# Reading a nanobody interface, one swap at a time

A glycine sits just past the end of a helix, with no side chain to shield its backbone from a partner. It marks one edge of a largely nonpolar site on the target, a TfoX N-terminal domain-containing protein from Candidatus Glassbacteria. Every structure here is a prediction, and every outcome is computed without any measurement of binding.

The target sequence, possibly one domain of the protein: MAWQKPSAQLSGLLAGALAGLACEMRLTFGCPAFYTPGGNLFCGVFENNIFMRLSEPDREQFLQAFPGSAAFEPMKGKPMREYVVPPPELPAELEKLELWLKRSLDYAASLPAKKKKK

The starting nanobody: QVQLQESGGGLVQPGGSLRLSCSASGSIYNMDFLGWYRQALGKQRELVANIFLEDSIFYIDSVKGRFTISRDNAKNMVYLQMNSLKPEDTAVYFCNAINMNSRGTRGFYAYWGQGTQVTVSS

The two are predicted to dock like this:
């Protein structure tokens, strides 16, 4: 039941794929989580898996392209609806990983900012 | 801006050793990720080893026990000690560093070296 430390491999692959894009990394419970400048989470590493937030159309395309994908459910019984967990073949193909992460960032960047101050 | 330059590659016999060095033109102290990738002819670049944050180290299975990644913050160097080299280790090796807090550009940057060729031939 104790969660595992985040994969150093996946953390590096994600950071490399997102470098040069408008986003920030934060550690949430020791796990890398990547946010738009407006404060919207879009991807990260939880234990040995990447999670990515996608628009509904992109999520449907993603699940068709990668049938081994899973729902993102870091707390049992509480899946996070907009997120997918890709199967291992996606991070093994860096160019594809980069493309889907860009779609994830673009979707999250289109959402209302969360850190807007009064 | 940080520039990375690899050295220490070359031709070596199977079973031999090489030590790759990666020299940074600036501080690596604040880098959240330091790593080595390799790319064999006709293949995609693959992560070989990395240090994530201060103390999380990863190696791909094919090099575990043979390769050792290390850093020297005072000298701004990253190293890859490669022992028991095999022909399948033949590739161009790239050093990589990422500072995930690159505020000035509204994002973070990866820094890559130009690569150093390692050839393990029978």
């Amino acid at each position: 039941m104790a969660w595992q430390k985040p994969s150093a491999q996946l953390s590096g692959l994600l950071a490399g794929a997102l470098a040069g894009l408008a986003c920030e990394m934060r550690l949430t419970f020791g796990c890398p989580a990547f946010y738009t400048p407006g404060g919207n989470l879009f991807c990260g590493v939880f234990e040995n898996n990447i999670f990515m937030r996608l628009s509904e159309p992109d999520r449907e395309q993603f699940l068709q392209a990668f049938p081994g994908s899973a729902a993102f459910e870091p707390m049992k019984g509480k899946p996070m609806r907009e997120y997918v967990v890709p199967p291992p073949e996606l991070p093994a193909e860096l160019e594809k990983l980069e493309l889907w992460l860009k779609r994830s960032l673009d979707y999250a960047a289109s959402l209302p900012a969360k850190k807007k101050k009064k | 801006q940080v520039q990375l330059q690899e050295s220490g590659g070359g031709l070596v016999q199977p079973g031999g050793s090489l030590r790759l060095s990666c020299s940074a033109s600036g501080s690596i102290y604040n880098m959240d990720f330091l790593g080595w990738y390799r790319q064999a002819l006709g293949k995609q670049r693959e992560l070989v080893a990395n240090i994530f944050l201060e103390d999380s180290i990863f190696y791909i299975d094919s090099v575990k026990g043979r390769f050792t990644i290390s850093r020297d913050n005072a000298k701004n160097m990253v190293y890859l000690q490669m022992n028991s080299l095999k022909p399948e280790d033949t590739a161009v090796y790239f050093c990589n560093a990422i500072n995930m807090n690159s505020r000035g550009t509204r994002g973070f940057y990866a820094y890559w070296g130009q690569g150093t060729q390692v050839t393990v031939s029978s």

Numbering is sequential along each chain, with no antibody scheme. That glycine is the target's Gly20. The nanobody's CDR2 loop meets the start of the helix around Ala8, CDR1 touches Gly12, and CDR3 covers the far end and nearby strands. All swaps are in the binder, and each candidate is built from and compared with the reference, the best design so far.

## Asparagine 50 to serine, phenylalanine 58 to leucine, phenylalanine 108 to tyrosine

In CDR2, Asn50 hydrogen-bonds to the backbone of the target's Ala8, and Phe58 rests on Ala8 and Gln9. In CDR3, Phe108 contacts the target's Ala15, Leu18, Ala19 and Phe34 and bonds backbone to backbone with Gly20. What do these swaps do?

The candidate scores below the reference. It cannot be placed reliably, and no single swap can be blamed.

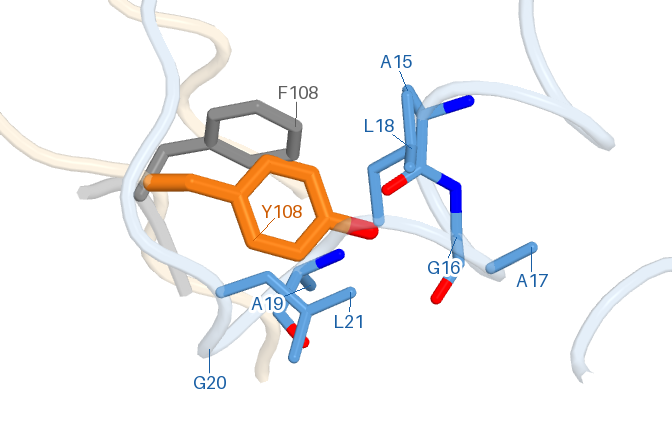
Phenylalanine 108 to tyrosine, overlaid on the earlier pose near target residues Ala15 to Leu21, with the old side chain gray, the new one orange and the target blue. Each close-up shows one of several predicted models, with close polar atoms joined by dashes; the text counts only contacts that most of the models share.

## Phenylalanine 108 to isoleucine

How does a branched side chain fare in place of this ring, among the target's Ala15, Leu18, Ala19 and Phe34?

It is expected to enhance affinity and is carried forward. Ile108 loses Leu18 but keeps the other contacts and the Gly20 bond. A compact hydrophobic group may fit more easily.

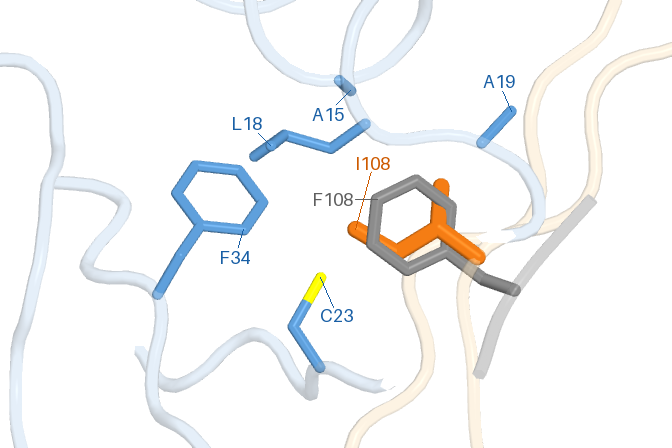
Phenylalanine 108 to isoleucine, beside the target's Ala15, Leu18, Ala19 and Phe34.

## Serine 56 to asparagine, arginine 106 to glycine

Ser56 in CDR2 grazes the target's Ala8, while Arg106 in CDR3 forms a salt bridge with its Glu24. What follows from changing both?

This candidate scores above the reference and replaces it. Asn56 hydrogen-bonds to the backbone of the target's Pro6, which the binder's Phe52 now also touches. Gly106 only brushes Cys23 and Glu24. The new contacts may outweigh the lost bridge.

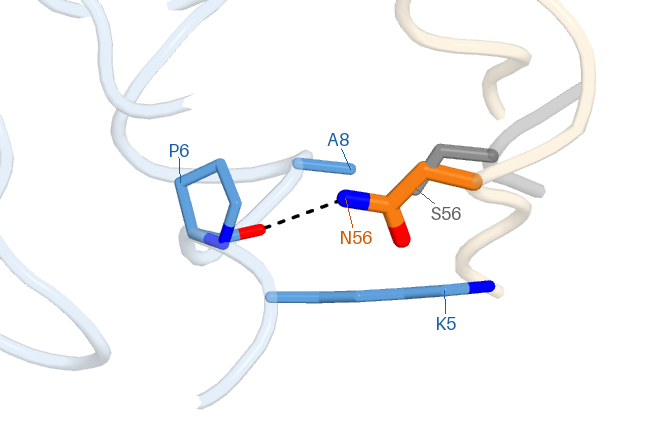
Serine 56 to asparagine, near the target's Lys5, Pro6 and Ala8.

## Phenylalanine 52 to isoleucine, isoleucine 108 to proline

Phe52 in CDR2 lies against the target's Pro6, Ala8, Ser11 and Pro32, and Ile108 holds the Gly20 bond. How does this pair compare?

It scores far below the reference, with no dependable pose. Isoleucine lacks the ring's breadth and proline has no backbone NH to donate, so either could be responsible.

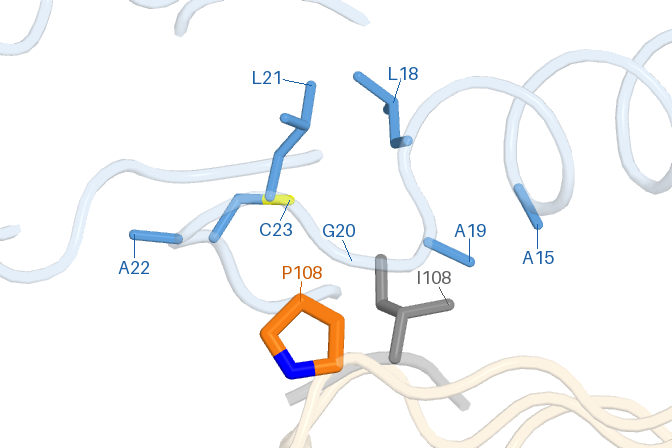
Isoleucine 108 to proline, near the target's Ala15 and Leu18 to Cys23.

## Phenylalanine 33 to isoleucine, asparagine 56 to aspartate, glycine 106 to lysine

Phe33 in CDR1 covers the target's Gly12, Asn56 bonds to Pro6, and Gly106 skims Cys23 and Glu24. Where does this combination land?

It scores above the reference, and all three swaps are kept. Ile33 still covers Gly12, while Asp56 loses the Pro6 bond and Lys106 only grazes Glu24. The binder's Asn50 bonds to Ala8, Met100 gains Phe34, and Ile108 trades Ala15 for Cys23. The loops may sit better overall, but no swap is isolated.

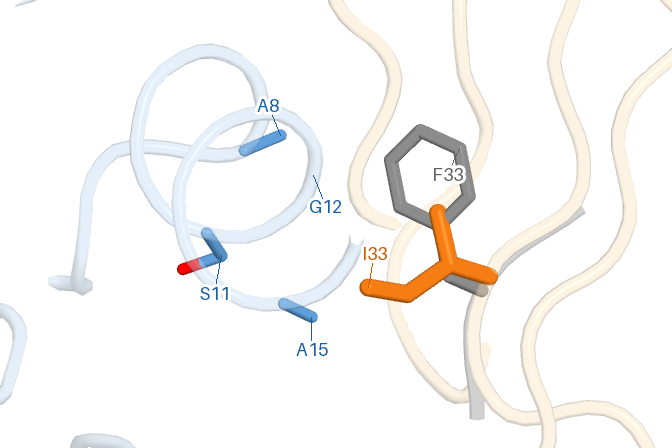
Phenylalanine 33 to isoleucine, by the target's Ala8, Ser11, Gly12 and Ala15.

## Asparagine 50 to methionine, alanine 110 to histidine

Asn50 touches and hydrogen-bonds to the target's Ala8, while Ala110 in CDR3 lightly meets Ala19. What do larger side chains bring?

They are expected to reduce affinity sharply. The model finds no trustworthy arrangement. Methionine cannot reproduce the amide's bond, though histidine may also crowd the interface.

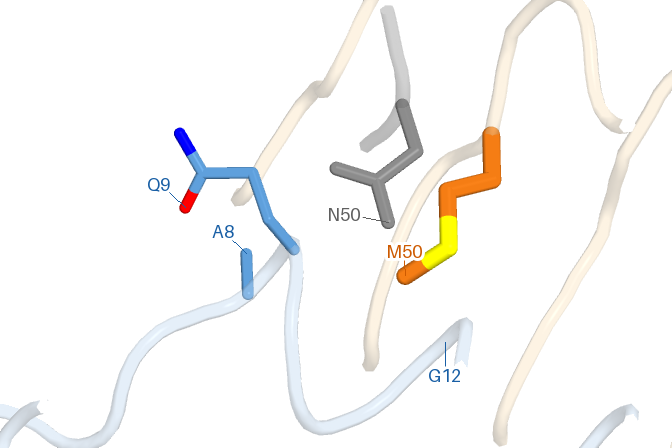
Asparagine 50 to methionine, near the target's Ala8, Gln9 and Gly12.

## Aspartate 56 to glutamate, phenylalanine 58 to proline, glycine 107 to leucine

Asp56 skims the target's Lys5, Pro6 and Ala8, Phe58 leans on Ala8 and Gln9, and Gly107 in CDR3 brushes Cys23 and Glu24. What is the combined effect?

The candidate falls far below the reference. Glu56 and Pro58 make no lasting contact, and Leu107 grazes Leu21 to Cys23. Framework residue Gln44 now meets the target's Glu93 and Glu95, suggesting that the binder shifts as CDR2 lets go.

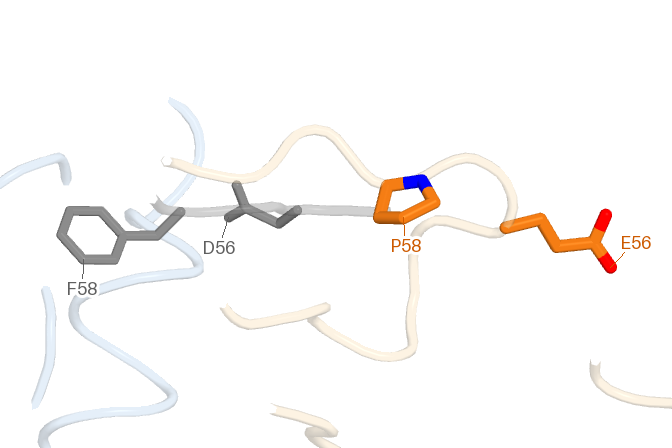
Phenylalanine 58 to proline and aspartate 56 to glutamate, with the old binder laid onto the new pose and no target residue close enough to draw.

## Asparagine 50 to aspartate

Asn50 bonds to the backbone of the target's Ala8. What happens when its shape stays but its charge changes?

The swap is expected to reduce affinity. Asp50 still touches Ala8 but loses the bond, probably because a carboxylate cannot donate hydrogen to a backbone carbonyl.

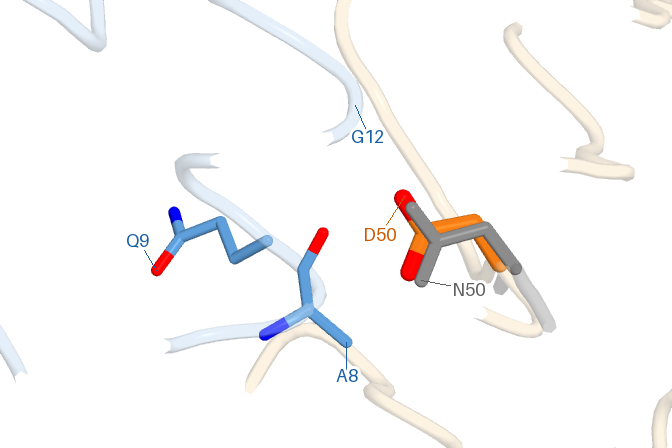
Asparagine 50 to aspartate, beside the target's Ala8, Gln9 and Gly12.

## Asparagine 50 to lysine, leucine 53 to glutamate, phenylalanine 58 to tyrosine

Asn50 and Phe58 both meet the target's Ala8, and Leu53 lightly touches its Leu27. How does a more polar CDR2 perform?

It scores far below the reference, and its placement is uncertain. New charges may suit this nonpolar surface poorly, although the swaps cannot be separated.

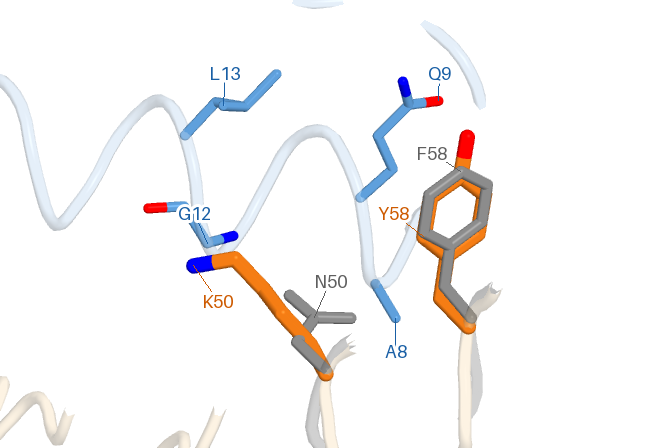
Phenylalanine 58 to tyrosine and asparagine 50 to lysine, overlaid on the earlier pose near the target's Ala8, Gln9, Gly12 and Leu13.

## Lysine 106 to valine, glycine 107 to proline

Both binder residues graze the target's Glu24, and Gly107 also brushes Cys23. What does stiffening this stretch do?

A large drop in affinity is predicted. Val106 skims Cys23 and Pro107 presses on Gly20. These contacts explain little, but the loop may need glycine's flexibility next to Ile108.

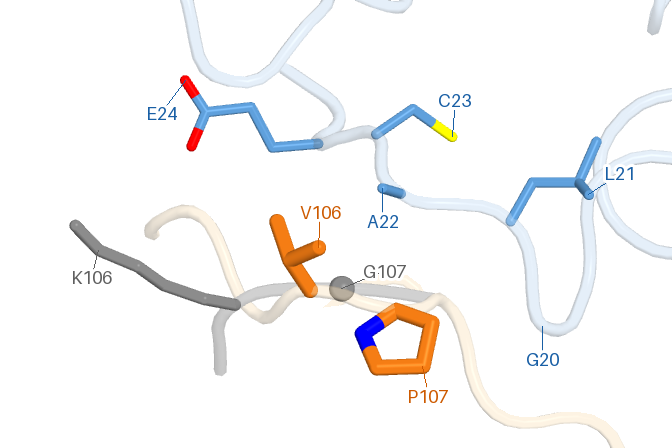
Glycine 107 to proline and lysine 106 to valine, along the target's Gly20 to Glu24.

## Phenylalanine 58 to valine

Phe58 rests on the target's Ala8 and Gln9. How does a smaller hydrophobic group compare?

Valine scores far below the reference and yields no reliable pose. This lone swap suggests that the ring's reach or flat face matters.

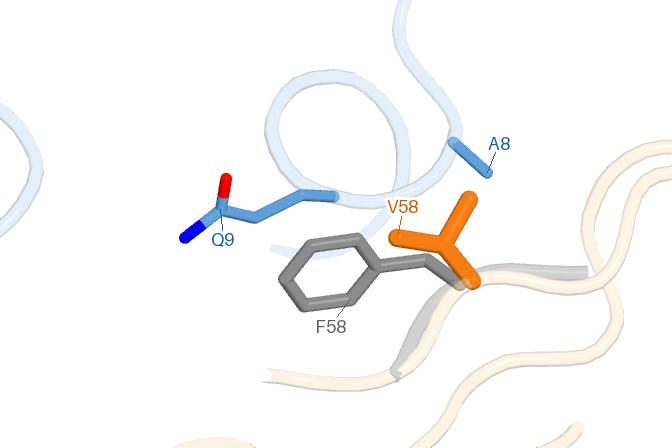
Phenylalanine 58 to valine, overlaid on the earlier pose by the target's Ala8 and Gln9.

## Isoleucine 108 to threonine

In the current reference, Ile108 contacts the target's Leu18, Ala19, Cys23 and Phe34 and bonds to Gly20. What does a polar branched residue do here?

It is expected to reduce affinity greatly. Thr108 loses the bond and only skims Ala19, Gly20, Leu21 and Cys23. Hydrophobic packing probably holds this backbone in position.

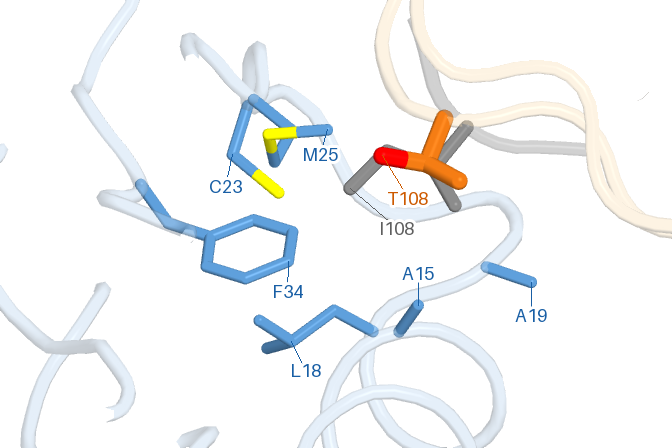
Isoleucine 108 to threonine, among the target's Ala15, Leu18, Ala19, Cys23, Met25 and Phe34.

## Phenylalanine 52 to serine

Phe52 spans the target's Ala8, Ser11 and Pro32. What comes of shrinking it?

The candidate scores below the reference. Ser52 has no consistent contact and Ile108 loses Cys23, while framework residues Tyr37 and Gln44 pick up the target's Leu13, Leu94 and Glu95. The binder seems to shift without the ring.

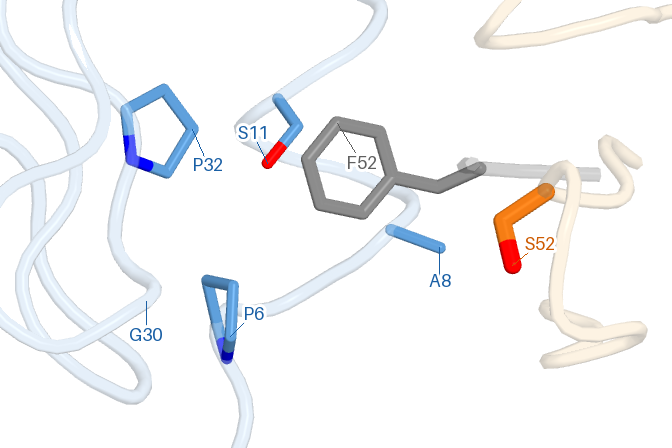
Phenylalanine 52 to serine, near the target's Pro6, Ala8, Ser11 and Pro32.

## Aspartate 56 to asparagine, lysine 106 to glycine

Asp56 hovers by the target's Lys5, Pro6 and Ala8, and Lys106 by Glu24. How does the design respond to restoring two earlier residues?

It scores above the reference and takes its place. Asn56 regains the Pro6 bond and lies against Lys5, which now forms a salt bridge with the binder's Asp55. Gly106 brushes Cys23 and Glu24, and Ile108 loses Cys23. A firmer CDR2 is the likely benefit. Only Ile33 separates this design from the earlier reference carrying Asn56 and Gly106, so that swap also appears favorable.

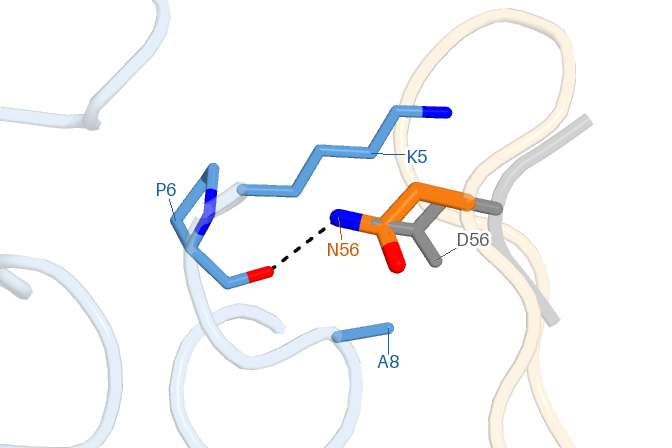
Aspartate 56 to asparagine, beside the target's Lys5, Pro6 and Ala8.

## Asparagine 56 to serine, phenylalanine 58 to methionine

Asn56 engages the target's Lys5 and Pro6, and Phe58 covers Ala8 and Gln9. What results from swapping both?

The pair is expected to reduce affinity substantially, and no convincing pose emerges. Serine may be too short for the bond, and methionine lacks a flat face.

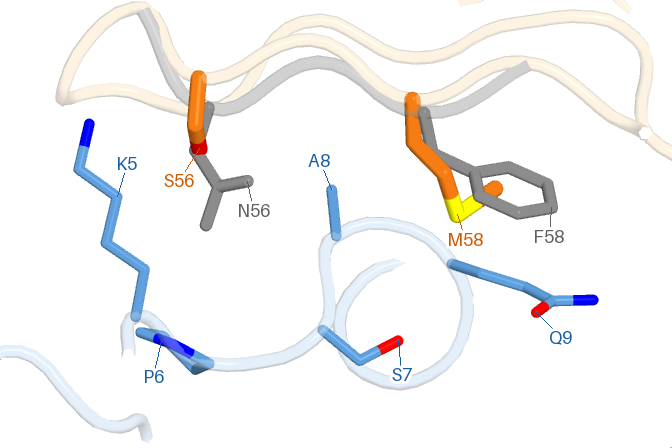
Phenylalanine 58 to methionine and asparagine 56 to serine, overlaid on the earlier pose along the target's Lys5 to Gln9.

## Asparagine 30 to aspartate, methionine 100 to phenylalanine, tyrosine 109 to leucine

Asn30 in CDR1 has no stable contact. In CDR3, Met100 nestles against the target's Ala15, Met25 and Phe34, and Tyr109 grazes Ala19. How does this candidate rank?

It scores below the reference. Phe100 keeps all of methionine's partners and Ile108 gains Leu18, while Asp30 and Leu109 make no steady contact. The contacts do not clearly explain the decline.

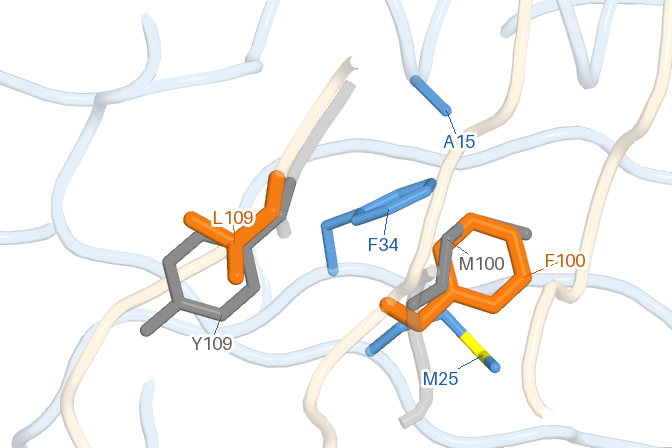
Methionine 100 to phenylalanine and tyrosine 109 to leucine, with the target's Ala15, Met25 and Phe34.

## Methionine 100 to phenylalanine

What does this swap do alone, where Met100 meets the target's Ala15, Met25 and Phe34?

It scores far below the reference. Phe100 now retains only Met25. A rigid ring can reach all three, as the previous candidate shows, but probably fits less comfortably than flexible methionine.

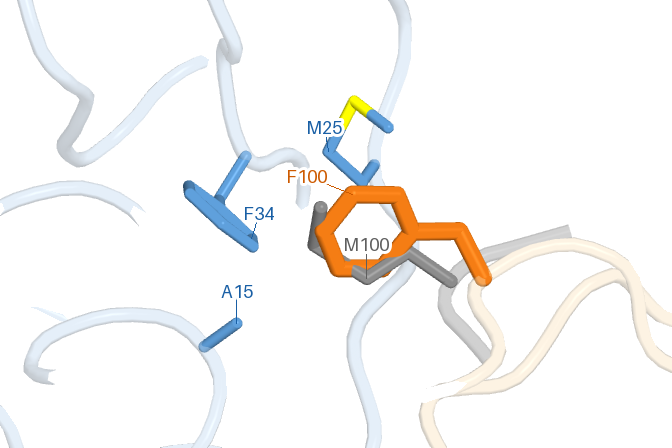
Methionine 100 to phenylalanine, facing the target's Ala15, Met25 and Phe34.

## Isoleucine 33 to arginine, phenylalanine 52 to tyrosine, serine 102 to lysine

Ile33 sits on the target's Ser11 and Gly12, Phe52 spans Pro6, Ala8, Ser11 and Pro32, and Ser102 in CDR3 skims Met25 and Leu27. What do larger polar groups do?

They are expected to reduce affinity steeply, and the binder has no well-defined position. Crowding or buried charge is plausible, with no single culprit established.

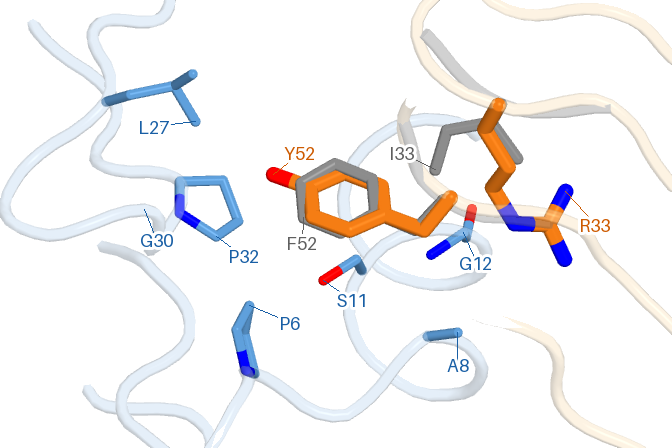
Phenylalanine 52 to tyrosine and isoleucine 33 to arginine, overlaid on the earlier pose near the target's Pro6, Ala8, Ser11, Gly12 and Pro32.

## Methionine 100 to phenylalanine, glycine 106 to arginine, alanine 110 to glycine

Met100 contacts the target's Ala15, Met25 and Phe34, Gly106 brushes Cys23 and Glu24, and Ala110 grazes Ala19. How does this CDR3 compare?

It scores below the reference. Phe100 again keeps only Met25, Arg106 nears Glu24 without a salt bridge, and Gly110 still grazes Ala19. Ile108 gains Ala15, but the ring's poorer fit probably persists.

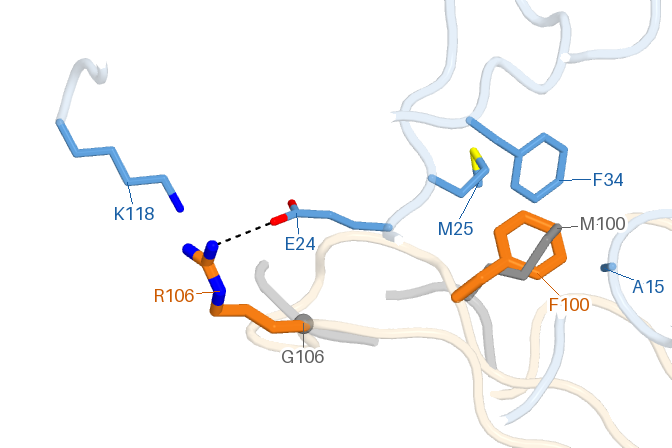
Methionine 100 to phenylalanine and glycine 106 to arginine, with the target's Ala15, Glu24, Met25, Phe34 and Lys118.

## The final design

The best design carries phenylalanine 33 to isoleucine, serine 56 to asparagine, arginine 106 to glycine and phenylalanine 108 to isoleucine. It scores far above the start, with a confidently predicted interface.

Its sequence: QVQLQESGGGLVQPGGSLRLSCSASGSIYNMDILGWYRQALGKQRELVANIFLEDNIFYIDSVKGRFTISRDNAKNMVYLQMNSLKPEDTAVYFCNAINMNSRGTGGIYAYWGQGTQVTVSS

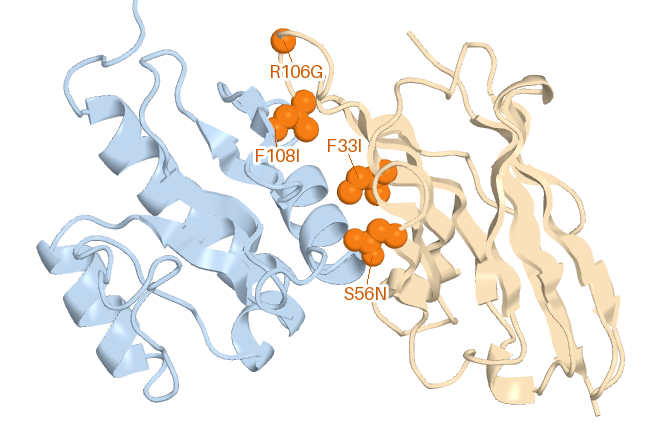
The final complex, with the target pale blue, the binder pale orange and side chains that differ from the start as orange spheres.

## What this target wants

At the start of the target's helix, the predictions favor phenylalanines at binder positions 52 and 58, and asparagines at 50 and 56 that bond to the backbones of Ala8 and Pro6. The binder's Asp55 pairs with Lys5, and Ile33 covers Ser11 and Gly12.

At the far end, they favor flexible Met100 against the target's Ala15, Met25 and Phe34, and hydrophobic Ile108 supporting the backbone bond to Gly20. Glycines at 106 and 107 serve well, and a salt bridge to Glu24 appears dispensable.

They argue against shrinking either CDR2 ring, replacing Asn50, putting a ring at 100 or a polar group at 108, and probably against proline at 107 or 108.